Interviewer: What is the target?

Designer: A LAGLIDADG homing endonuclease from the Patescibacteria group, possibly just one domain of it. Enzymes of this family cut DNA.

Interviewer: The target's sequence is: MHPALLEKVTMRPVRSISRKDFGSSGIIGTMKPHWLMKIPENIGWYISGFADGEGSFNVSFRKGNGHRLGWQVQLTFNISQRDITNLEIIKDTMGCGRLQHRRDGVHYFVVGDNRSILDRVIPFFDKFSFFSYSKKKNFSLFRKIAFLVKQRKHLTPAGLHQIVAIRERLNEGRGRKRKYNKENIEIITKKSSETTRQTSTQGRR

The starting binder, a nanobody numbered sequentially along its chain, is: QVQLVESGGGLVQPGRSLRLSCAASGYDIEFGSLAWYRQAPGKQRELVASIWDDGDTNYADSVKGRFTISRDNGKNTVYLQMNSLKPEDTAVYYCNVNYDFYWGQGTQVTVSS

Backbone model:
Amino acid sequence: MHPALLEKVTMRPVRSISRKDFGSSGIIGTMKPHWLMKIPENIGWYISGFADGEGSFNVSFRKGNGHRLGWQVQLTFNISQRDITNLEIIKDTMGCGRLQHRRDGVHYFVVGDNRSILDRVIPFFDKFSFFSYSKKKNFSLFRKIAFLVKQRKHLTPAGLHQIVAIRERLNEGRGRKRKYNKENIEIITKKSSETTRQTSTQGRR
Amino acid sequence: QVQLVESGGGLVQPGRSLRLSCAASGYDIEFGSLAWYRQAPGKQRELVASIWDDGDTNYADSVKGRFTISRDNGKNTVYLQMNSLKPEDTAVYYCNVNYDFYWGQGTQVTVSS
């Protein structure tokens, strides 16, 4: 990775849609982000087609520590390739993410922070939609989870349960096992809610 | 190009009903997240109701039991049935697809005696 290229694509936080993005009242149907409107159509559709084949949307859960008794929801989008050139184009175009190099010669474009997922990845694929049915479905499920996280629903037992149920549908048929499933998360979430603290267990179940 | 066109707004007396429609073109709503928002004068826009591509719905507490969101993927249209209208429901109602991404121009609903 060229250092000057990395410095050039170090991003300031992308603003979420705010009330000023709606301008004077009534001009709502054209409030797409400025950065997205500047992308040449051929480049946008190139990336969409490439991600349709090589992209992956992932949702993982991490048990909260310290003063938090809930779960963290991590949203990730990634693409792998041996040729870093395409990944550099994707990173520059989307204005987020980072490039990772593995020892086997494969490069990864990774977006793992929820702000970039919400402000960059999701709007990009809302405009430059996938063509395949399976990727459309996976993106729709991923988008739903992302918005629930934006609304902070993952901080409630009911909202977290909803997110887990959606995640169980994500990438159906892939065959890999998940550390945390609906049943495990429900048990842990219920136990945390009943204790209200990170103290020793009580007989109050 | 994606267009969302709301219709069905108007002036009604308290206790009456209205049905809002939002016809989409240029975007297939089958995999879209659909919502109605409203904005009263001097207030921030608030979510009224949402319906997901799997049929799951959510409502603001102020409208639960009175409003029903629905979708017709075949007509590429989303609806808001508004029953037992109150003066507090007076607002411009906006159709929304994919959270903050696609918006309609809005339709005025006015509830007054």

What is the site like?

Designer: It is mostly helical and rich in positive charge, with the target's Lys136, Lys137, Arg143, Lys144 and Arg169 alongside the acidic Asp126 and the aromatic Tyr133 and Phe147. All three binding loops, CDR1 to CDR3, reach it. The structures, and every verdict on whether a change helps or harms binding, come from computation rather than measurement.

Interviewer: The first step puts aspartate in place of Phe31 in CDR1 and isoleucine in place of Phe101 in CDR3. What happens?

Designer: The pair is predicted to destabilize the complex. Originally, Phe31 rests against the target's Tyr133, Lys136 and Lys137, and Phe101 against its Lys32, Leu36, Pro123, Asp126 and Lys127. The variant has no reliable placement, and either lost ring could be responsible.

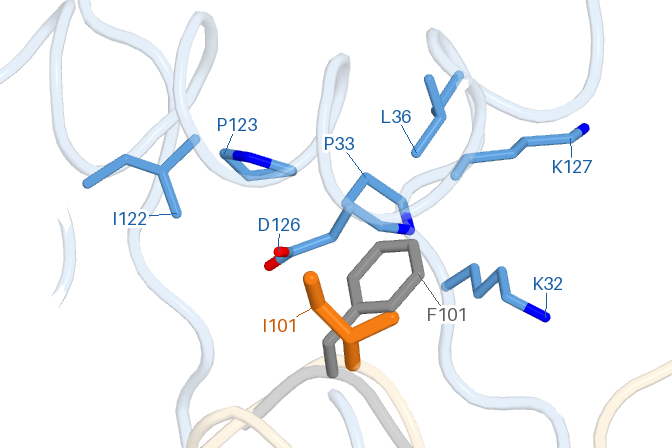
Isoleucine (orange) in place of Phe101 (gray), with target residues including Lys32, Leu36 and Pro123 in blue. In every panel, a dashed line is a polar contact in that particular model; the description keeps to bonds found in a majority of the models.

Interviewer: What about serine in place of Asp54 in CDR2, with isoleucine in place of Tyr99 in CDR3?

Designer: That design is predicted to bind worse. Asp54 forms salt bridges with the target's Lys144 and Arg169, while Tyr99 lies against its Arg143 and Phe147. Losing the charge or the flat ring might matter, but the new contacts are uncertain.

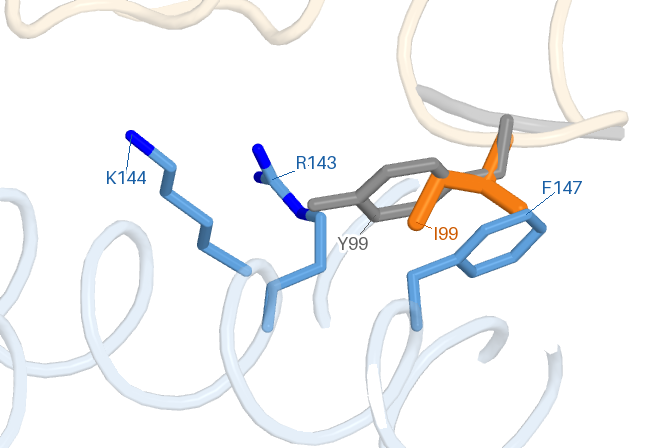
Isoleucine in place of Tyr99, with the target's Arg143, Lys144 and Phe147.

Interviewer: And leucine in place of Phe101, alone?

Designer: It is predicted to destabilize the complex, so the starting design remains the baseline. No dependable pose emerges. In this setting, leucine may fail to cover the patch that the ring spans around the target's Leu36 and Pro123.

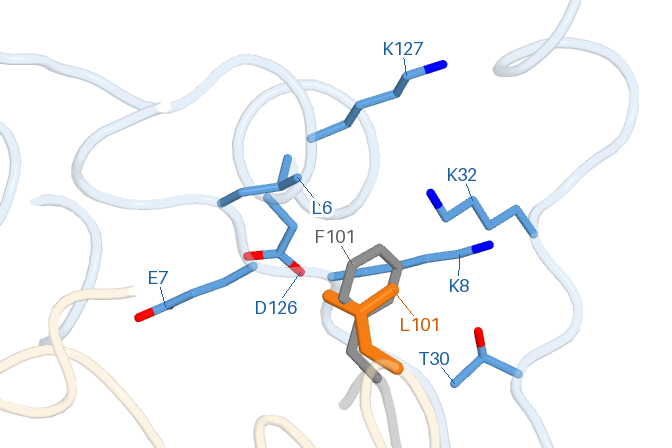
Leucine in place of Phe101, with the target's Lys32, Asp126 and Lys127.

Interviewer: How does phenylalanine fare in place of both Ser33 in CDR1 and Tyr99?

Designer: Together they are predicted to stabilize the complex, and both enter the baseline. Position 33 only grazes the target's Arg143, before and after. The binder shifts, and ring 99, now without its hydroxyl, lies against the target's Asp126 and Arg143. The binder's Asn98 and Tyr102 gain hydrogen bonds to the target's backbone, while Asp54 loses its bridge to the target's Arg169. Neither change can take the credit alone.

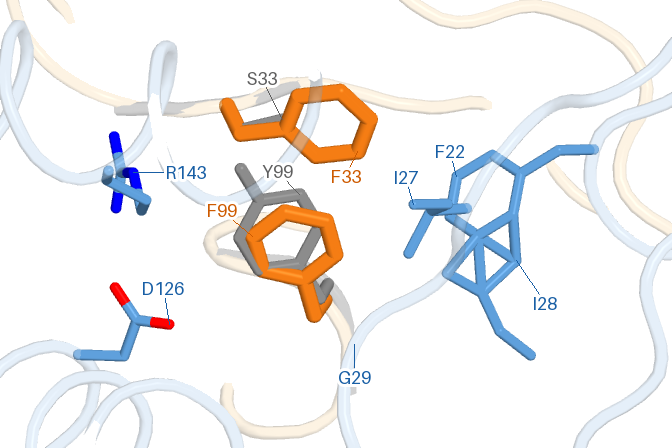
Phenylalanine in place of Tyr99 and Ser33, with the target's Phe22, Asp126 and Arg143.

Interviewer: Suppose glutamine goes in place of Asp28 in CDR1, and threonine in place of Asp56 in CDR2.

Designer: The variant is predicted to bind far worse, and its position on the target is unresolved. In the baseline, Asp28 merely brushes the target's Lys136, whereas Asp56 forms a salt bridge with its Lys144. That makes Asp56 the likelier loss, though this step cannot separate them.

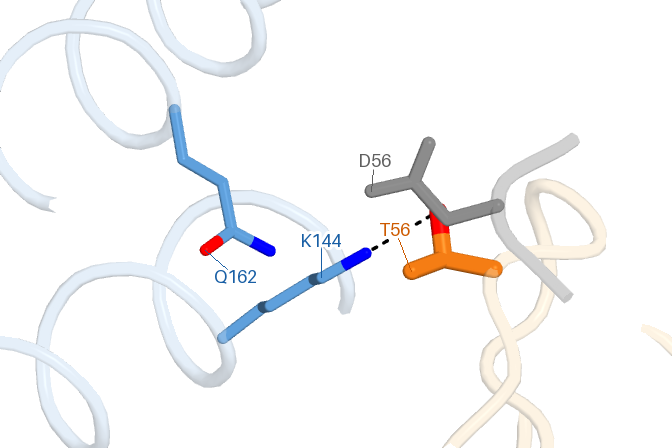
Threonine in place of Asp56, with the target's Lys144 and Gln162.

Interviewer: Now take glutamine in place of Gly32 in CDR1, with leucine in place of Trp52 and arginine in place of Gly55 in CDR2.

Designer: This trio is predicted to bind better and becomes the baseline, in a different pose. Gln32 hydrogen-bonds to the target's Arg143, which glycine hardly reaches. Leu52 keeps tryptophan's contact with the target's Lys144 but not with its Phe147. Arg55 adds packing against the target's Arg169, despite their like charges. The new contacts may outweigh that repulsion, but the contributions cannot be separated.

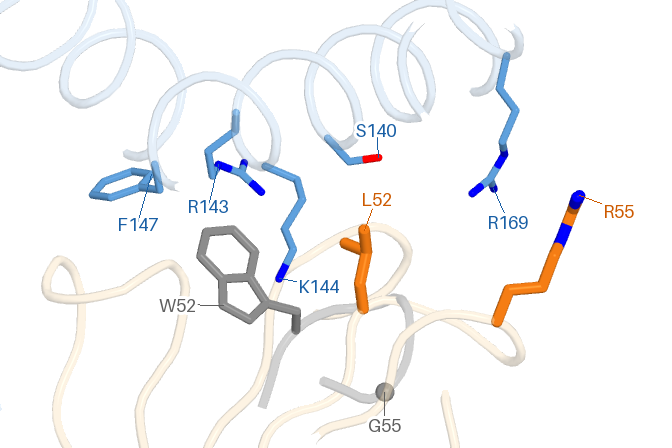
Leucine in place of Trp52 and arginine in place of Gly55, with the target's Lys144, Phe147 and Arg169.

Interviewer: What comes of phenylalanine in place of Arg55 and proline in place of Asp100 in CDR3?

Designer: They are predicted to destabilize the complex greatly. The binder sits differently, and Phe55 finds no lasting partner, whereas arginine lies against the target's Arg169. Pro100 touches the target's Lys32, where aspartate has no stable contact. Proline restricts the backbone and may distort CDR3, though losing arginine could also matter.

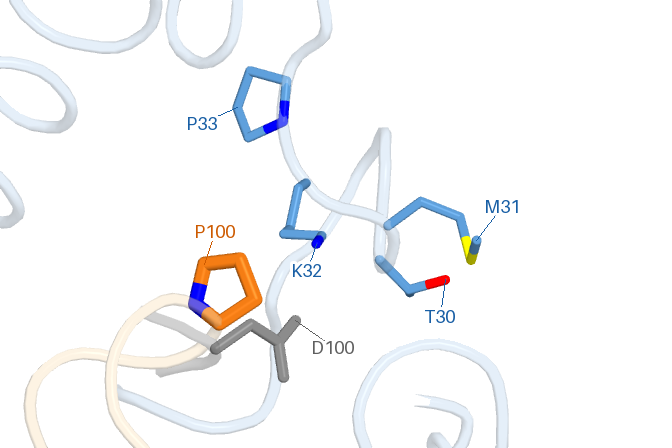
Proline in place of Asp100, with the target's Thr30, Met31, Lys32 and Pro33.

Interviewer: And within CDR1, glycine in place of Asp28 with arginine in place of Glu30?

Designer: Here the binder is predicted to bind worse. In this baseline, Asp28 forms a salt bridge with the target's Lys136, and Glu30 skims its Tyr133. The pose changes, and neither replacement holds a contact. Trading two acids for a glycine and a base probably suits this positive surface poorly.

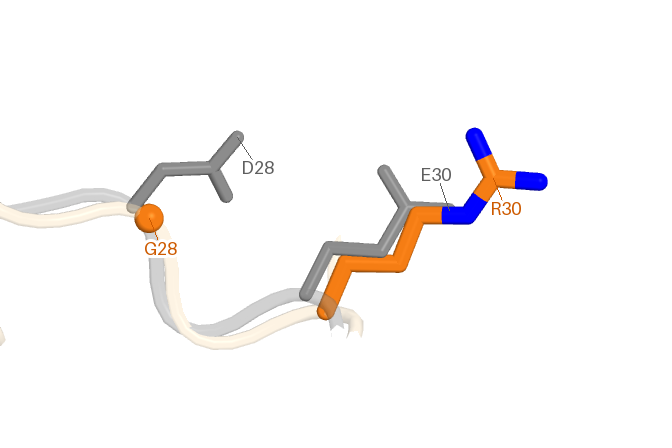
Glycine in place of Asp28 and arginine in place of Glu30, with no target residue near enough to draw.

Interviewer: What does CDR3 do with tyrosine in place of Phe101 and arginine in place of Tyr102?

Designer: Those changes are predicted to destabilize the complex. Position 101 leaves its broad patch for the target's Met31, and position 102 moves from the target's Lys32 to its Ile28 and Met31. As the binder shifts, Arg55 gains a salt bridge to the target's Glu172, but Asp28 loses its bridge, and the binder's Tyr27 and Asn98 lose hydrogen bonds to the target's Asp126. The contacts do not single out a cause.

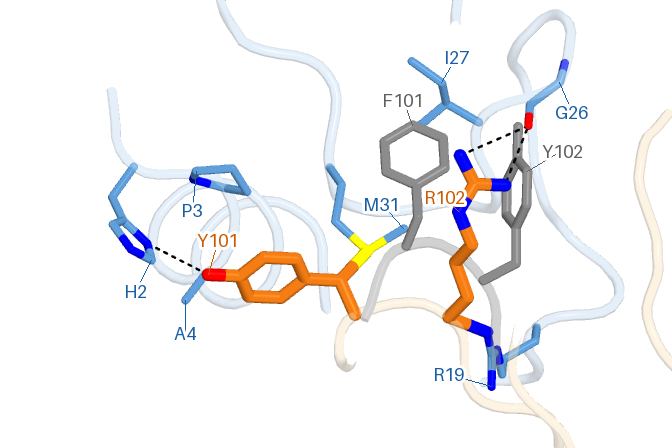
Tyrosine in place of Phe101 and arginine in place of Tyr102, with the target's Arg19, Ile27 and Met31.

Interviewer: How about asparagine in place of Phe31 and tyrosine in place of Asn98 in CDR3?

Designer: That combination is predicted to bind much worse, with no trustworthy pose. It removes the ring beside the target's Tyr133, along with the amide that hydrogen-bonds to its Asp126 and Arg143. Asparagine may offer too little surface at 31, or tyrosine may crowd position 98.

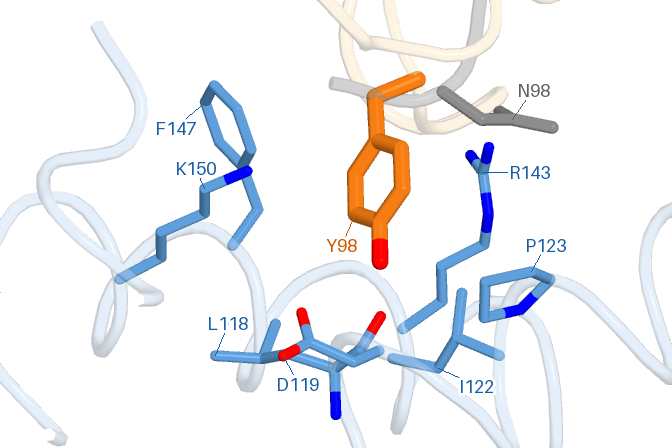
Tyrosine in place of Asn98, with the target's Ile122, Arg143 and Phe147.

Interviewer: What if the only change is glutamine in place of Asp56?

Designer: By itself, it is predicted to destabilize the complex severely, and the binder cannot be placed with confidence. Glutamine can hydrogen-bond but cannot reproduce the salt bridge to the target's Lys144, which suggests that the negative charge matters.

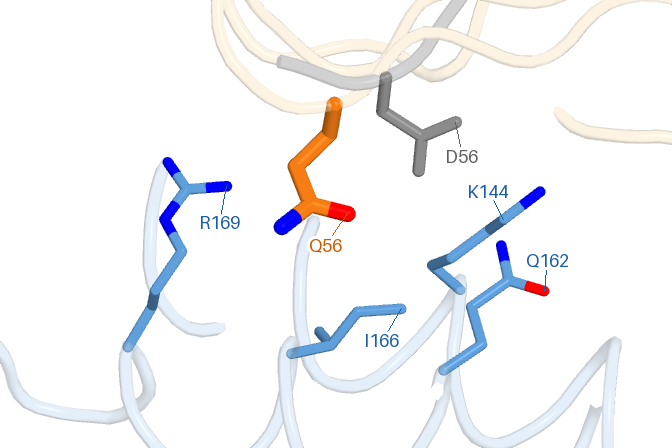
Glutamine in place of Asp56, with the target's Lys144, Gln162 and Arg169.

Interviewer: Then consider threonine in place of Asp28, and leucine in place of both Asp56 and Tyr102.

Designer: The result is predicted to bind far worse, without a settled pose. It removes the acids paired with the target's Lys136 and Lys144, and the ring against its Lys32. The blame may be shared, but the outcome matches those of the other neutral replacements for Asp56.

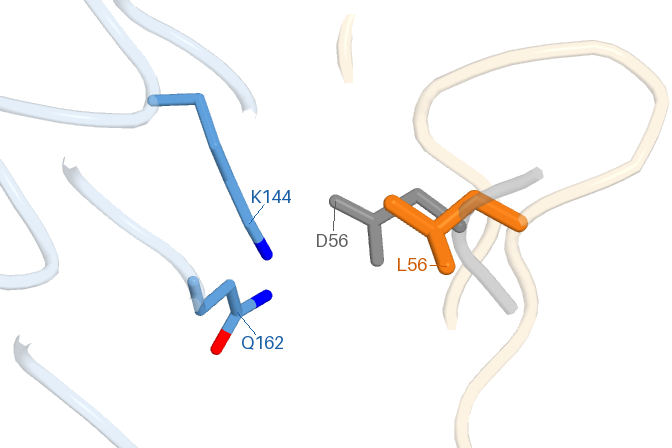
Leucine in place of Asp56, with the target's Lys144 and Gln162.

Interviewer: What does leucine in place of Phe101 do on the present baseline?

Designer: This time it is predicted to stabilize the complex, and it is kept. Leu101 touches only the target's Asp126, giving up the ring's wider patch and a backbone hydrogen bond to the target's Lys32. The binder shifts, Arg55 pairs with the target's Glu172, and Asp56 packs against its Lys144, while Asp28 loses its bridge. The same rearrangement accompanies tyrosine at 101 with arginine at 102, so it cannot explain the gain by itself. Leucine's effect apparently depends on the changes adopted since the start.

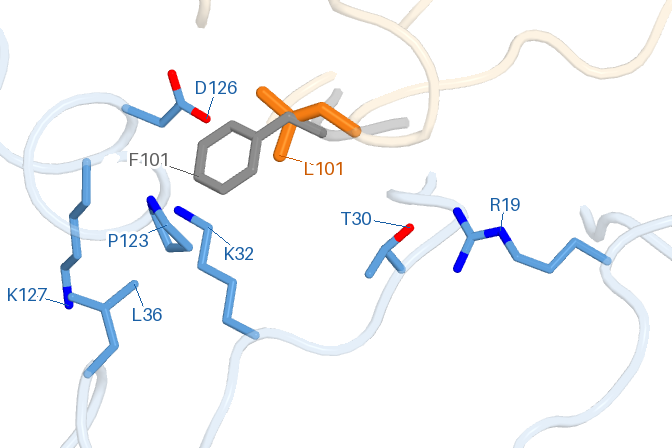
Leucine in place of Phe101, with the target's Lys32, Leu36, Pro123 and Asp126.

Interviewer: And histidine in place of Phe99?

Designer: That single change is predicted to destabilize the complex sharply, leaving the pose in doubt. Phe99 now lies against the target's Lys144 and Phe147. A smaller, more polar ring is probably a poor match for that lysine's hydrocarbon stem and the aromatic ring nearby.

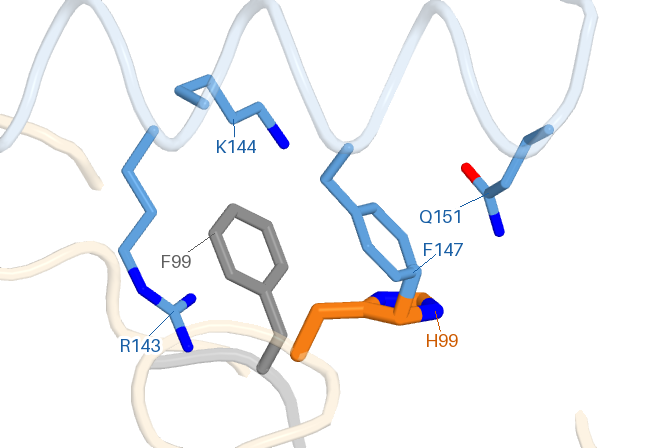
Histidine in place of Phe99, with the target's Arg143, Lys144 and Phe147.

Interviewer: What follows from serine in place of Gln32 and tyrosine in place of Asp100?

Designer: The design is predicted to bind better, and both changes carry forward. Ser32 gives up glutamine's hydrogen bond to the target's Arg143. Position 100 trades a salt bridge with the target's Lys150 and a backbone hydrogen bond to its Thr30 for packing against its Asp126 and Phe147, plus a hydrogen bond to Asp126. With a shift in pose, the binder's Asn58 gains hydrogen bonds to the target's Lys144 and Gln162. Tyrosine's ring and hydroxyl plausibly suit this mixed patch, but serine may contribute too.

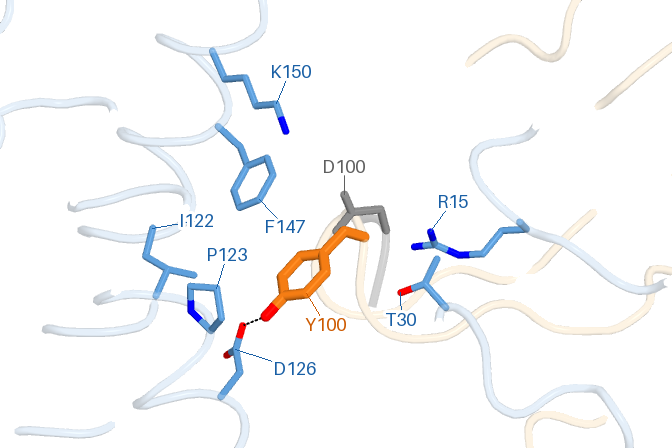
Tyrosine in place of Asp100, with the target's Asp126, Phe147 and Lys150.

Interviewer: What about aspartate in place of Leu101?

Designer: It is predicted to bind far worse, and no convincing arrangement is found. Leucine rests against the target's Asp126, so an acid here would probably be repelled.

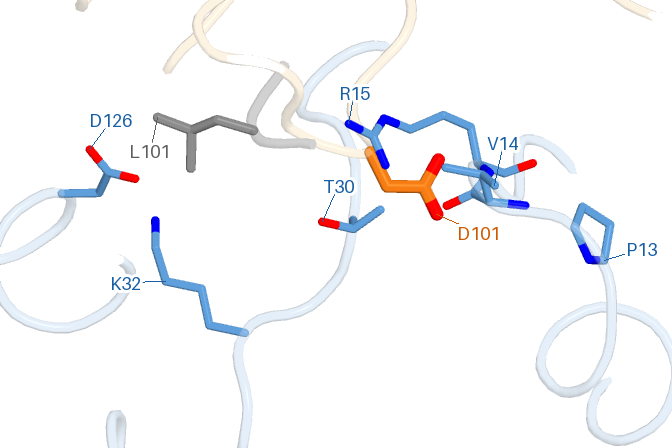
Aspartate in place of Leu101, with the target's Arg15, Lys32 and Asp126.

Interviewer: Which design comes out best overall?

Designer: The one carrying Ser32, Phe33, Leu52, Arg55, Phe99, Tyr100 and Leu101. It is predicted to bind far better than the start, and its interface is modelled with confidence. Its sequence is: QVQLVESGGGLVQPGRSLRLSCAASGYDIEFSFLAWYRQAPGKQRELVASILDDRDTNYADSVKGRFTISRDNGKNTVYLQMNSLKPEDTAVYYCNVNFYLYWGQGTQVTVSS

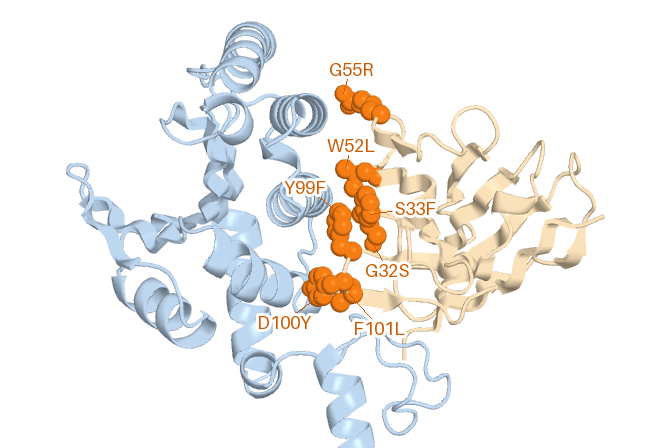
The final complex, with the target pale blue, the binder pale orange and side chains that differ from the start as orange spheres.

Interviewer: So what does this target want from a binder?

Designer: The predictions favor well-placed acids beside hydrophobic packing. Single changes give the clearest support to the binder's Asp56, facing the target's Lys144, and to Phe99, against the target's Arg143, Lys144 and Phe147. They also favor an uncharged residue at 101, beside the target's Asp126, with leucine or phenylalanine preferred according to the rest of the binder.

Other preferences rest on combined changes or modelled contacts alone. They include a ring at 31 against the target's Tyr133, hydrophobic residues at 33 and 52 around its Lys144, and aspartate at 53 between its Lys137 and Arg169. Arginine at 55 reaches the target's Glu172, asparagines at 58 and 98 hydrogen-bond to its Gln162 and Arg143 respectively, and tyrosine at 100 spans its Asp126 and Phe147.

The predictions argue against neutralizing Asp56, putting histidine at 99 or placing an acid at 101. Less certainly, they also discourage small polar residues at 31 and proline at 100.